# Shaping a nanobody for a fungal calmodulin-dependent protein kinase

The target is a calmodulin-dependent protein kinase from the fungus Gigaspora margarita, possibly just one domain of it. The site of interest lies mostly on helices and takes in some of the neighboring loops. All structures and binding effects described here come from computation, and none is a laboratory measurement.

The target's sequence: MFNKELLSDVSNDNILRLLYHASIDLEDSEEINEIGCYYQNGIGIEKDEHKAFIHYLKSSEMGSSKGTFQVGYCYENGIDVKKDEAMAFTYYQKSANMGNSKGTFQVGYCFENGIGTKKDEQKAFIYYQQSAEMVSRVG

The starting binder, a nanobody of 115 residues: EVQLVESGGGLVQAGESLRLSCAASGSLIRRNNSGWYRQPPGKQREGVAAIMFYGSEVYAESVKGRFAISKANAKNTVYLQMNSLRPEDTAVYYCKVDKRGRDYWGQGTQVTVSS

Computed backbone of the complex, before any changes:
């Protein structure tokens, strides 16, 4: 039984609800990603980059393109994990393949700057154009 | 060089609104997560709201529905719209940017809400 009183230093009822859902496996990938955001930013709960990364990774494994992007960001910048540009590029590509426009943009950025991949300005342009098309697809 | 400059604080009566601004150097707001934090008198600094670089927002329960975080990438500025202010919202409000896992803080702006 999840006991709110045992988490009295957690001041955000939404965080408490999300943690409860996670404790009984009643969560989706976007809720798990949101828990990561609360931990990463210290909103209503103490900032904890390790817990943020774990939740982003779980969210990614559950199919969240946002969580997948966040894992890539953690690898690019050494957040909770050792900086690893090849892993960052892999996760950004995965996010892009899931249809995330920010992931698609970041793949372009990686090609432009040689982050985790060989520098390739033509591929960078293609990915930037694809990202822009994704954002402009409003019916 | 990282610069964050808060503005928009002041003295207001309960029920009124204020809009805080945080102007950042370079392209810090477009590329990074940012947020607003506050330190009430005699208390620890607490998170108020954050906006991810991709646009998602998270809020402390005490401000949800009253405060709105937003940003203008072209102006490299993040905002906090504070509506229906209460005396317990009295605090120094700080802007923060998380760049590559490092926190950069503004100088703070005082918000005082009288009953």
């Amino acid at each position: 039984m999840f006991n709110k009183e045992l988490l009295s230093d957690v001041s955000n009822d939404n965080i408490l609800r999300l943690l409860y859902h996670a404790s009984i496996d009643l969560e989706d990938s976007e809720e798990i990603n949101e828990i990561g955001c609360y931990y990463q930013n210290g909103i209503g709960i103490e900032k904890d980059e390790h817990k943020a990364f774990i939740h982003y990774l779980k969210s990614s494994e559950m199919g969240s393109s946002k969580g997948t992007f966040q894992v890539g960001y953690c690898y690019e910048n050494g957040i909770d994990v050792k900086k690893d540009e090849a892993m960052a590029f892999t996760y950004y590509q995965k996010s892009a393949n899931m249809g995330n426009s920010k992931g698609t943009f970041q793949v372009g950025y990686c090609f432009e700057n040689g982050i985790g991949t060989k520098k390739d300005e033509q591929k960078a342009f293609i990915y930037y154009q694809q990202s822009a098309e994704m954002v402009s697809r409003v019916g | 060089e990282v610069q964050l400059v808060e503005s928009g604080g002041g003295l207001v009566q309960a029920g009124e609104s204020l809009r805080l601004s945080c102007a950042a150097s370079g392209s810090l707001i477009r590329r990074n997560n940012s947020g607003w934090y506050r330190q009430p008198p005699g208390k620890q600094r607490e998170g108020v709201a954050a906006i991810m670089f991709y646009g998602s927002e998270v809020y402390a329960e005490s401000v949800k529905g009253r405060f709105a975080i937003s940003k203008a990438n072209a102006k490299n500025t993040v905002y906090l719209q504070m509506n229906s202010l209460r005396p317990e919202d009295t605090a120094v409000y700080y802007c923060k940017v998380d760049k590559r896992g490092r926190d950069y803080w503004g100088q703070g702006t005082q918000v005082t809400v009288s009953s």

Residues are numbered sequentially along each chain, without an antibody numbering scheme. CDR1, CDR2 and CDR3 are the nanobody's variable loops. Each trial mutates the working design, meaning the best so far, and is compared with it.

## 1. What does glycine do in place of Arg100?

The starting nanobody has no reliable position on the target, so this long, positively charged CDR3 residue has no known partners.

Predicted affinity rises, and Gly100 enters the working design. The nanobody now settles on the target, with the glycine grazing target Tyr73 and Asn77. Losing the side chain may let the loop approach a surface that has no room for arginine.

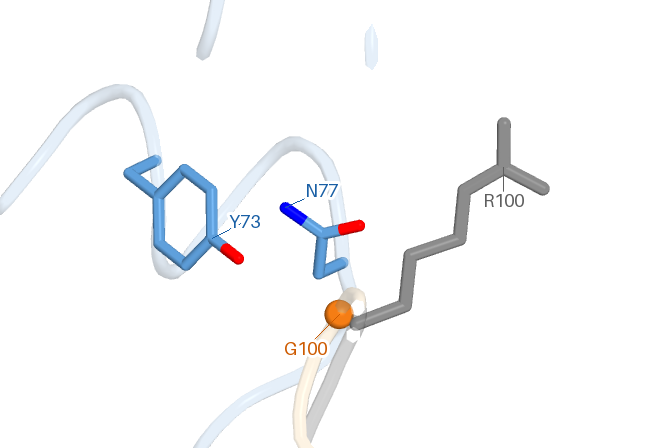
Glycine in place of Arg100 near target Tyr73 and Asn77, with the old side chain gray, the new residue orange and the target's residues blue. Each close-up shows one of several predicted models, with close polar atoms joined by dashes; the text goes by what most predictions agree on, which may be fewer bonds.

## 2. How does tryptophan fare in place of Tyr54?

This CDR2 tyrosine rests against target Phe69, Gln70 and Lys102. It hydrogen-bonds to Gln70 and has a backbone hydrogen bond with Lys102.

Predicted affinity holds level, so Tyr54 stays. Tryptophan covers the same residues without either hydrogen bond, while binder Arg31 gains one to target Gln106. The gains and losses may cancel.

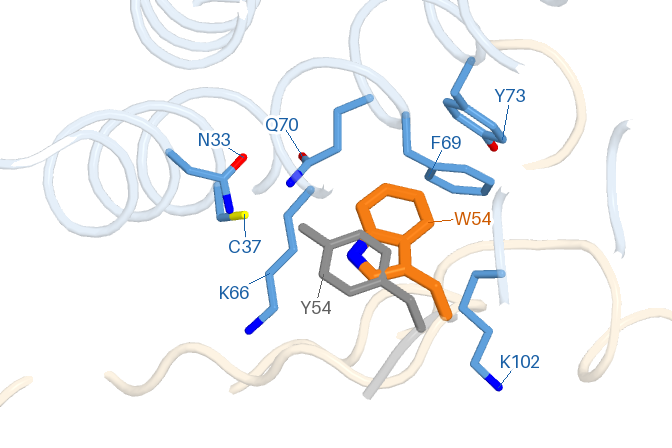
Tryptophan in place of Tyr54, with target Phe69, Gln70 and Lys102.

## 3. What comes of histidine in place of Arg31, valine in place of Met52 and arginine in place of Tyr59?

In CDR1, Arg31 lies against target Tyr109. In CDR2, Met52 presses on target Cys37, and Tyr59 has a backbone hydrogen bond with target Asn12.

Predicted affinity falls sharply, and the mutations are discarded. The nanobody no longer docks reliably. Valine may be too short to reach Cys37, but the loss cannot be assigned to any one mutation.

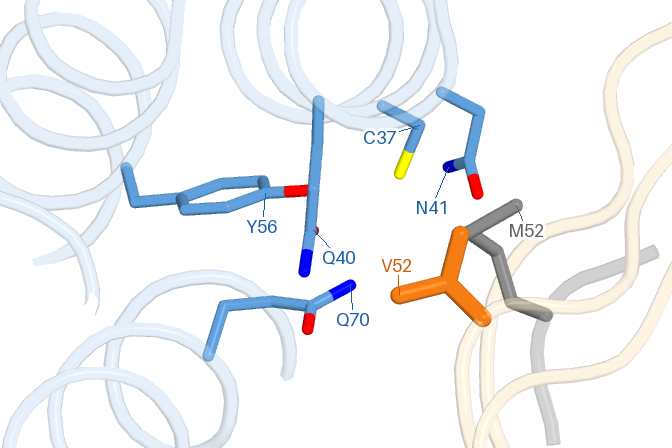
Valine in place of Met52, with target Cys37, Gln40 and Asn41.

## 4. What happens with tryptophan in place of Asp98?

This CDR3 aspartate sits close to target Glu49, which shares its negative charge.

The mutation lowers predicted affinity, and Asp98 remains. Although the charge repulsion is removed, no dependable complex emerges. A bulky ring may fit poorly where a short polar side chain sat.

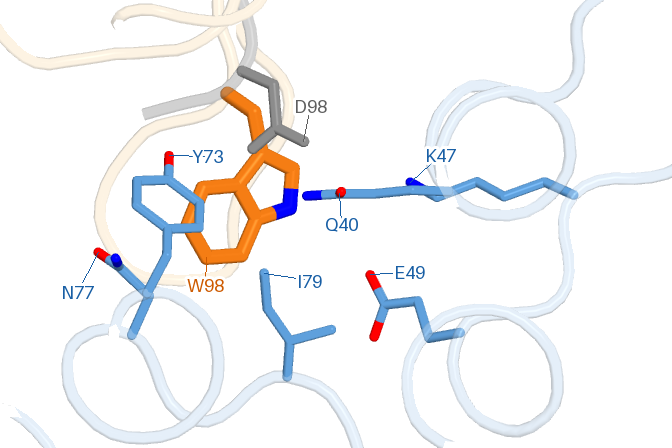
Tryptophan in place of Asp98, with target Gln40, Glu49 and Tyr73.

## 5. And tyrosine in place of Lys96?

Lys96, at the base of CDR3, brings its positive charge near that of target Lys47.

There is a steep fall in predicted affinity, so the lysine is retained. The binder's placement becomes uncertain, which the contacts do not explain. Lysine may help support the loop's shape in a way that a ring cannot.

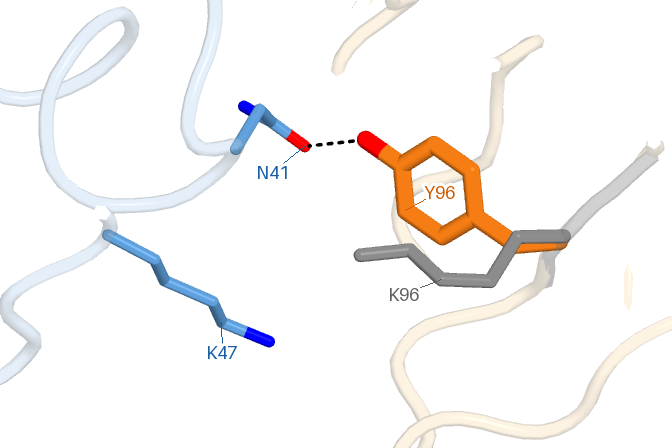
Tyrosine in place of Lys96, with target Asn41 and Lys47.

## 6. What follows from methionine in place of Arg31, serine in place of Asp98 and phenylalanine in place of Gly100?

Arg31 leans on target Tyr109, Asp98 is near the like charge of target Glu49, and Gly100 skims target Tyr73 and Asn77.

Predicted affinity falls heavily, and nothing is carried forward. The complex loses its defined arrangement. Phenylalanine restores bulk where removing arginine helped, which makes it a suspect, though the other mutations may contribute.

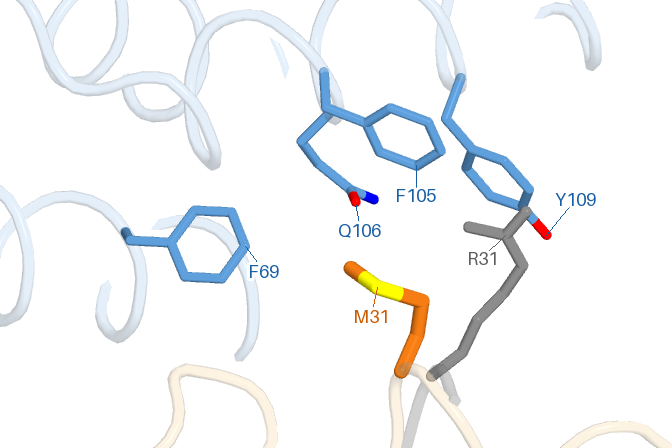
Methionine in place of Arg31, with the variant laid onto the earlier design's pose near target Phe105 and Tyr109.

## 7. How does leucine fare in place of Asn33?

The binder's Asn33, in CDR1, makes only light contact with target Gln40 and Asn41.

Predicted affinity falls a long way, so the asparagine stays. The variant finds no convincing position on the target. Both target neighbors carry amides, and a branched hydrocarbon may crowd them while offering no hydrogen bonds.

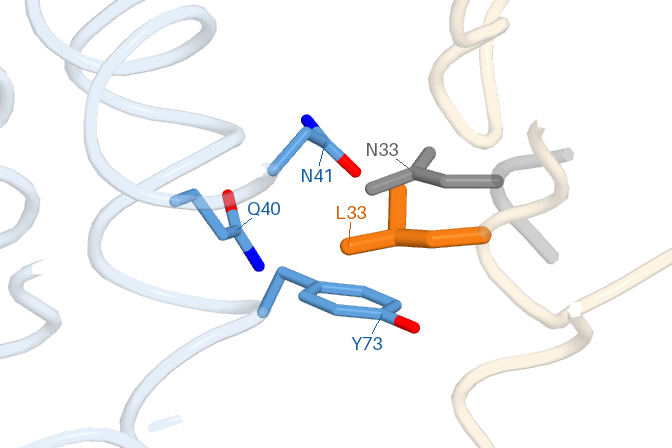
Leucine in place of binder Asn33, with target Gln40, Asn41 and Tyr73.

## 8. What does tryptophan do in place of Phe53?

This CDR2 ring nestles against two aromatic target residues, Phe69 and Tyr73.

Predicted affinity is about the same, and Phe53 is kept. Tryptophan still meets Tyr73 but trades Phe69 for target Gln106, to which binder Arg31 now hydrogen-bonds. The larger ring seems to move the contact without improving it.

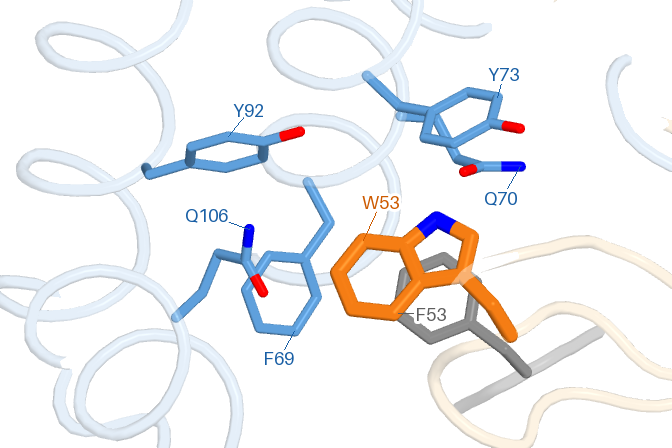
Tryptophan in place of Phe53, with target Phe69, Tyr73 and Gln106.

## 9. What about isoleucine in place of Ala50, threonine in place of Tyr54 and serine in place of Asp98?

Ala50, in CDR2, fits against target Asn41 and Ile43. Tyr54 packs against target Phe69, Gln70 and Lys102, hydrogen-bonding with the latter two, and Asp98 is close to target Glu49.

Together these mutations bring a large fall in predicted affinity and are set aside. No trustworthy docking remains. Crowding at position 50, a lost ring at 54 and a lost carboxylate at 98 are all possible causes.

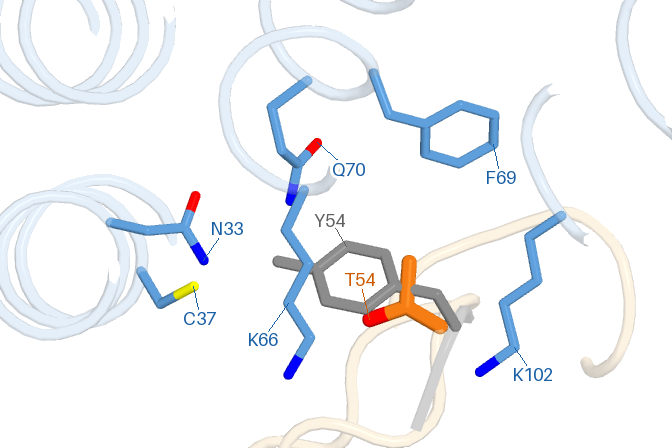
Threonine in place of Tyr54, with the variant laid onto the earlier design's pose near target Phe69, Gln70 and Lys102.

## 10. What happens with leucine in place of Val58?

This CDR2 valine touches a hydrophobic patch formed by target Tyr38 and Ile43.

Predicted affinity rises, and Leu58 joins the working design. Leucine keeps those contacts and also reaches target Cys37 and Asn41, while binder Tyr59 and Glu61 let go of target Asn12. The longer side chain probably fills the patch well enough to outweigh that loss.

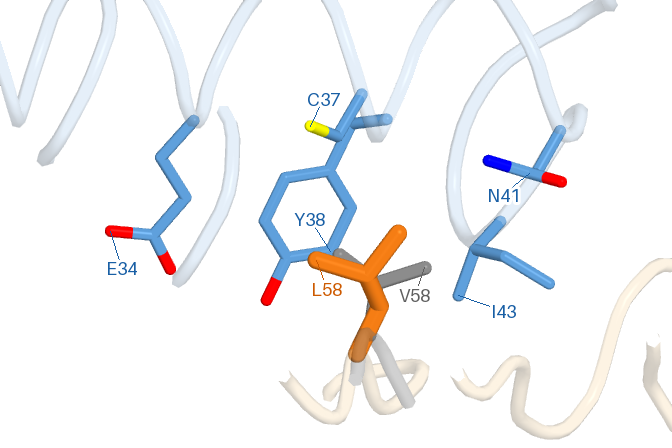
Leucine in place of Val58, with target Cys37, Tyr38, Asn41 and Ile43.

## 11. What comes of glycine in place of Asn33, histidine in place of Lys96 and glutamate in place of Asp98?

Binder Asn33 brushes target Gln40 and Asn41, and Lys96 remains near target Lys47. Asp98 now lightly touches target Gln40 and Tyr73.

Predicted affinity falls steeply, leaving the working design as it was. The nanobody again lacks a settled position. Replacing Lys96 was also costly in trial 5, but a more flexible CDR1 or a longer acid at 98 could matter too.

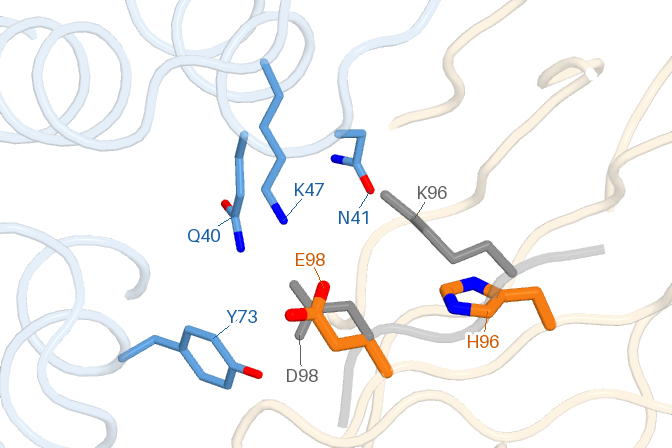
Glutamate in place of Asp98 and histidine in place of Lys96, with target Gln40, Lys47 and Tyr73.

## 12. With Leu58 present, how does tryptophan fare in place of Tyr54?

Tyr54 currently hydrogen-bonds to target Gln70 and lies against target Lys102.

Predicted affinity hardly moves, and the mutation is not adopted. Tryptophan spreads across target Cys37, Gln70 and Lys102 but gives up the hydrogen bond. Broader packing appears to make up for that, and no more.

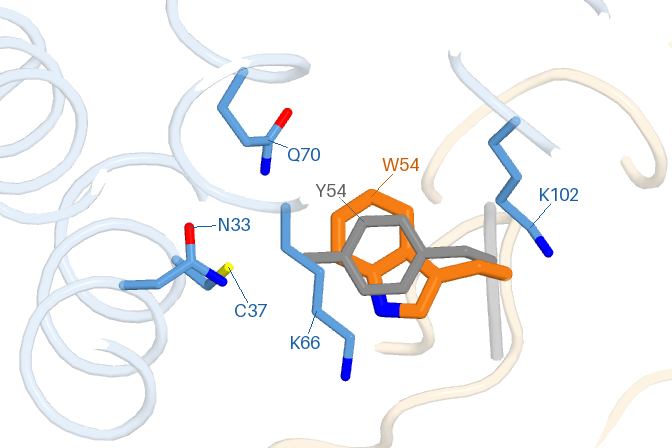
Tryptophan in place of Tyr54, with target Cys37, Gln70 and Lys102.

## 13. What does serine do in place of Asn33?

The binder's asparagine still only grazes target Gln40 and Asn41.

Predicted affinity is essentially unchanged, so Asn33 remains. Serine just brushes target Asn41. Binder Tyr54 leaves target Gln70 and Lys102 to hydrogen-bond with the target's own Asn33, while binder Asp98 bonds to target Gln40 and binder Glu61 regains target Asn12. A small polar side chain seems acceptable here, where leucine was not.

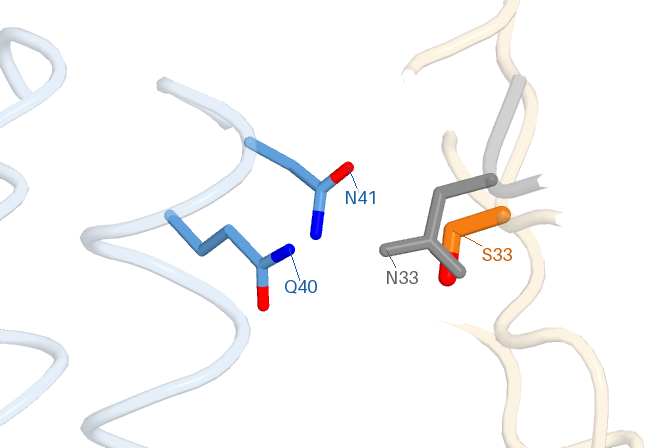
Serine in place of binder Asn33, with target Gln40 and Asn41.

## 14. What follows from leucine in place of Arg31, serine in place of Asn33 and tryptophan in place of Tyr54?

Arg31 now scarcely meets target Phe105, and binder Asn33 skims target Gln40 and Asn41. Tyr54 hydrogen-bonds to target Gln70 and rests on target Lys102.

Predicted affinity rises sharply, and all three mutations enter the working design. Ser33 hydrogen-bonds to target Asn41, and Trp54 packs against target Cys37, Lys66 and Gln70. Leu31 has no lasting target contact, and Leu58 loses touch with Asn41. The unmutated binder Asn32 gains hydrogen bonds to target Gln40 and Gln70 and settles against target Tyr73.

The combination may reseat CDR1 so that Asn32 can engage. Serine and tryptophan each made little difference alone, and leucine has no trial of its own, so the credit belongs to the set.

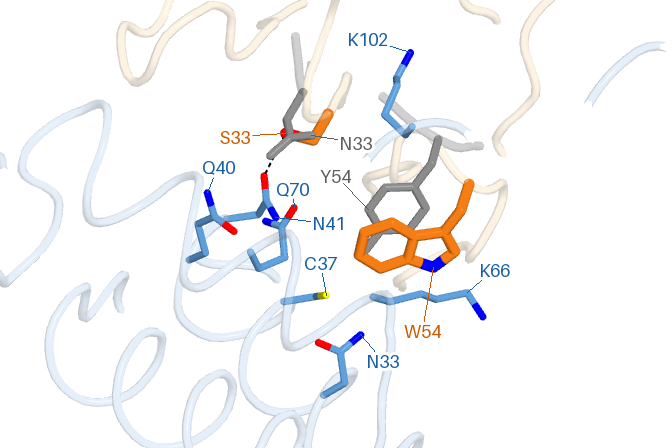
Tryptophan in place of Tyr54 and serine in place of binder Asn33, with target Cys37, Asn41, Lys66 and Gln70.

## 15. What happens with glutamine in place of Asn32?

This CDR1 asparagine links target Gln40 and Gln70 through hydrogen bonds and lies against target Tyr73. Glutamine has the same amide on a chain one carbon longer.

The fall in predicted affinity is large, and Asn32 is retained. Glutamine holds no persistent contact with the target. Binder Ser33 also loses its bond to target Asn41, and binder Asp98 loses its bond to Gln40 and its packing on Tyr73. The extra length probably misplaces the amide and unsettles its neighbors.

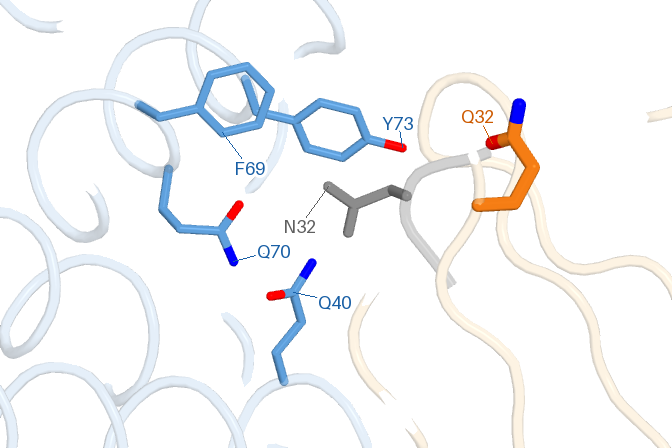
Glutamine in place of Asn32, with target Gln40, Gln70 and Tyr73.

## 16. How does isoleucine fare in place of Leu28?

Leu28, in CDR1, makes no sustained contact with the target.

Predicted affinity stays about where it was, and so Leu28 is kept. Isoleucine does not engage the target either, which is probably why this exchange of similar side chains matters little.

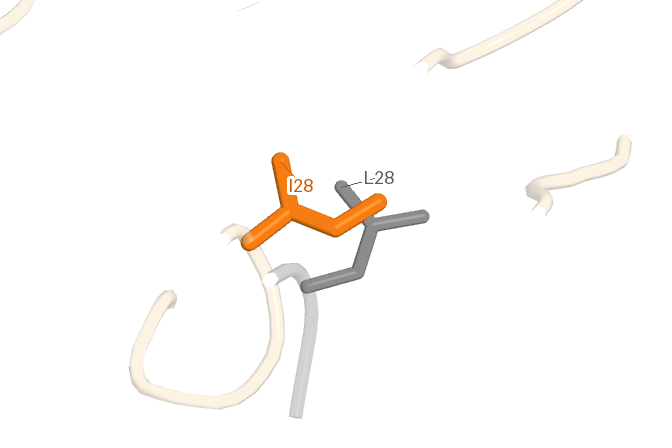
Isoleucine in place of Leu28, with no target residue close enough to be drawn.

## 17. What does leucine do in place of Gly101?

This CDR3 glycine uses its backbone to hydrogen-bond with target Tyr73.

Predicted affinity falls markedly, and the glycine stays. Leucine packs against target Asn77, but the backbone bond disappears. Binder Asn32 also loses its bond to target Gln40, and binder Asp98 no longer packs on Tyr73. The added side chain likely pushes the loop out of its close fit.

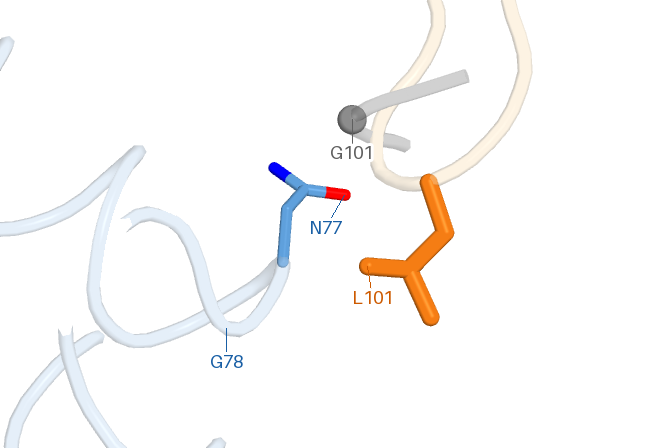
Leucine in place of Gly101, with the old binder laid onto the new pose near target Asn77 and Gly78.

## What this target wants from a binder

The best design is the one from trial 14, carrying Leu31, Ser33, Trp54, Leu58 and Gly100. Its predicted affinity is far above that of the start, and its interface is modelled with confidence.

Its sequence: EVQLVESGGGLVQAGESLRLSCAASGSLIRLNSSGWYRQPPGKQREGVAAIMFWGSELYAESVKGRFAISKANAKNTVYLQMNSLRPEDTAVYYCKVDKGGRDYWGQGTQVTVSS

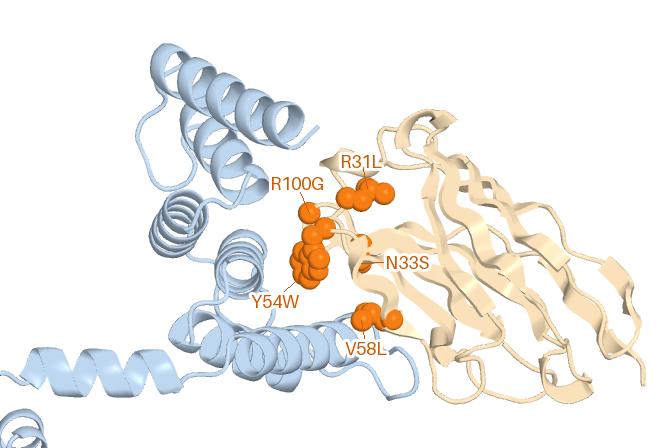
The whole final complex, with the target pale blue, the binder pale orange and the side chains that differ from the start shown as orange spheres.

The predictions favor short polar side chains at the center of the interface. Binder Asn32 bonds to target Gln40 and Gln70, Ser33 to target Asn41, and Asp98 to target Gln40 and Tyr73. In CDR3 they favor glycine at 100 and 101, where the backbone itself bonds to Tyr73.

In CDR2 they favor hydrophobic packing. Binder Leu58 covers target Glu34, Cys37, Tyr38 and Ile43, while Ala50 meets target Asn41 and Ile43 and Met52 meets Cys37. Aromatic rings suit positions 53 and 54, with Phe53 on target Phe69 and Lys102 and Trp54 on target Cys37, Lys66 and Gln70.

Other modelled contacts have no individual trial. Binder Asp103 forms a salt bridge with target Lys47, and binder Ile29 and Tyr59 have backbone hydrogen bonds with target Lys102 and Tyr38, respectively. In the framework, binder Tyr37 bonds to the backbone of target Asn41 and packs on Ile43, and binder Gly47 pairs its backbone with that of target Gly42 and Gly44.

The predictions argue against lengthening Asn32, putting a bulky hydrophobic residue at binder position 33 or 98, and adding large side chains at 100 or 101. They also favor keeping Lys96, even though it sat near a like charge.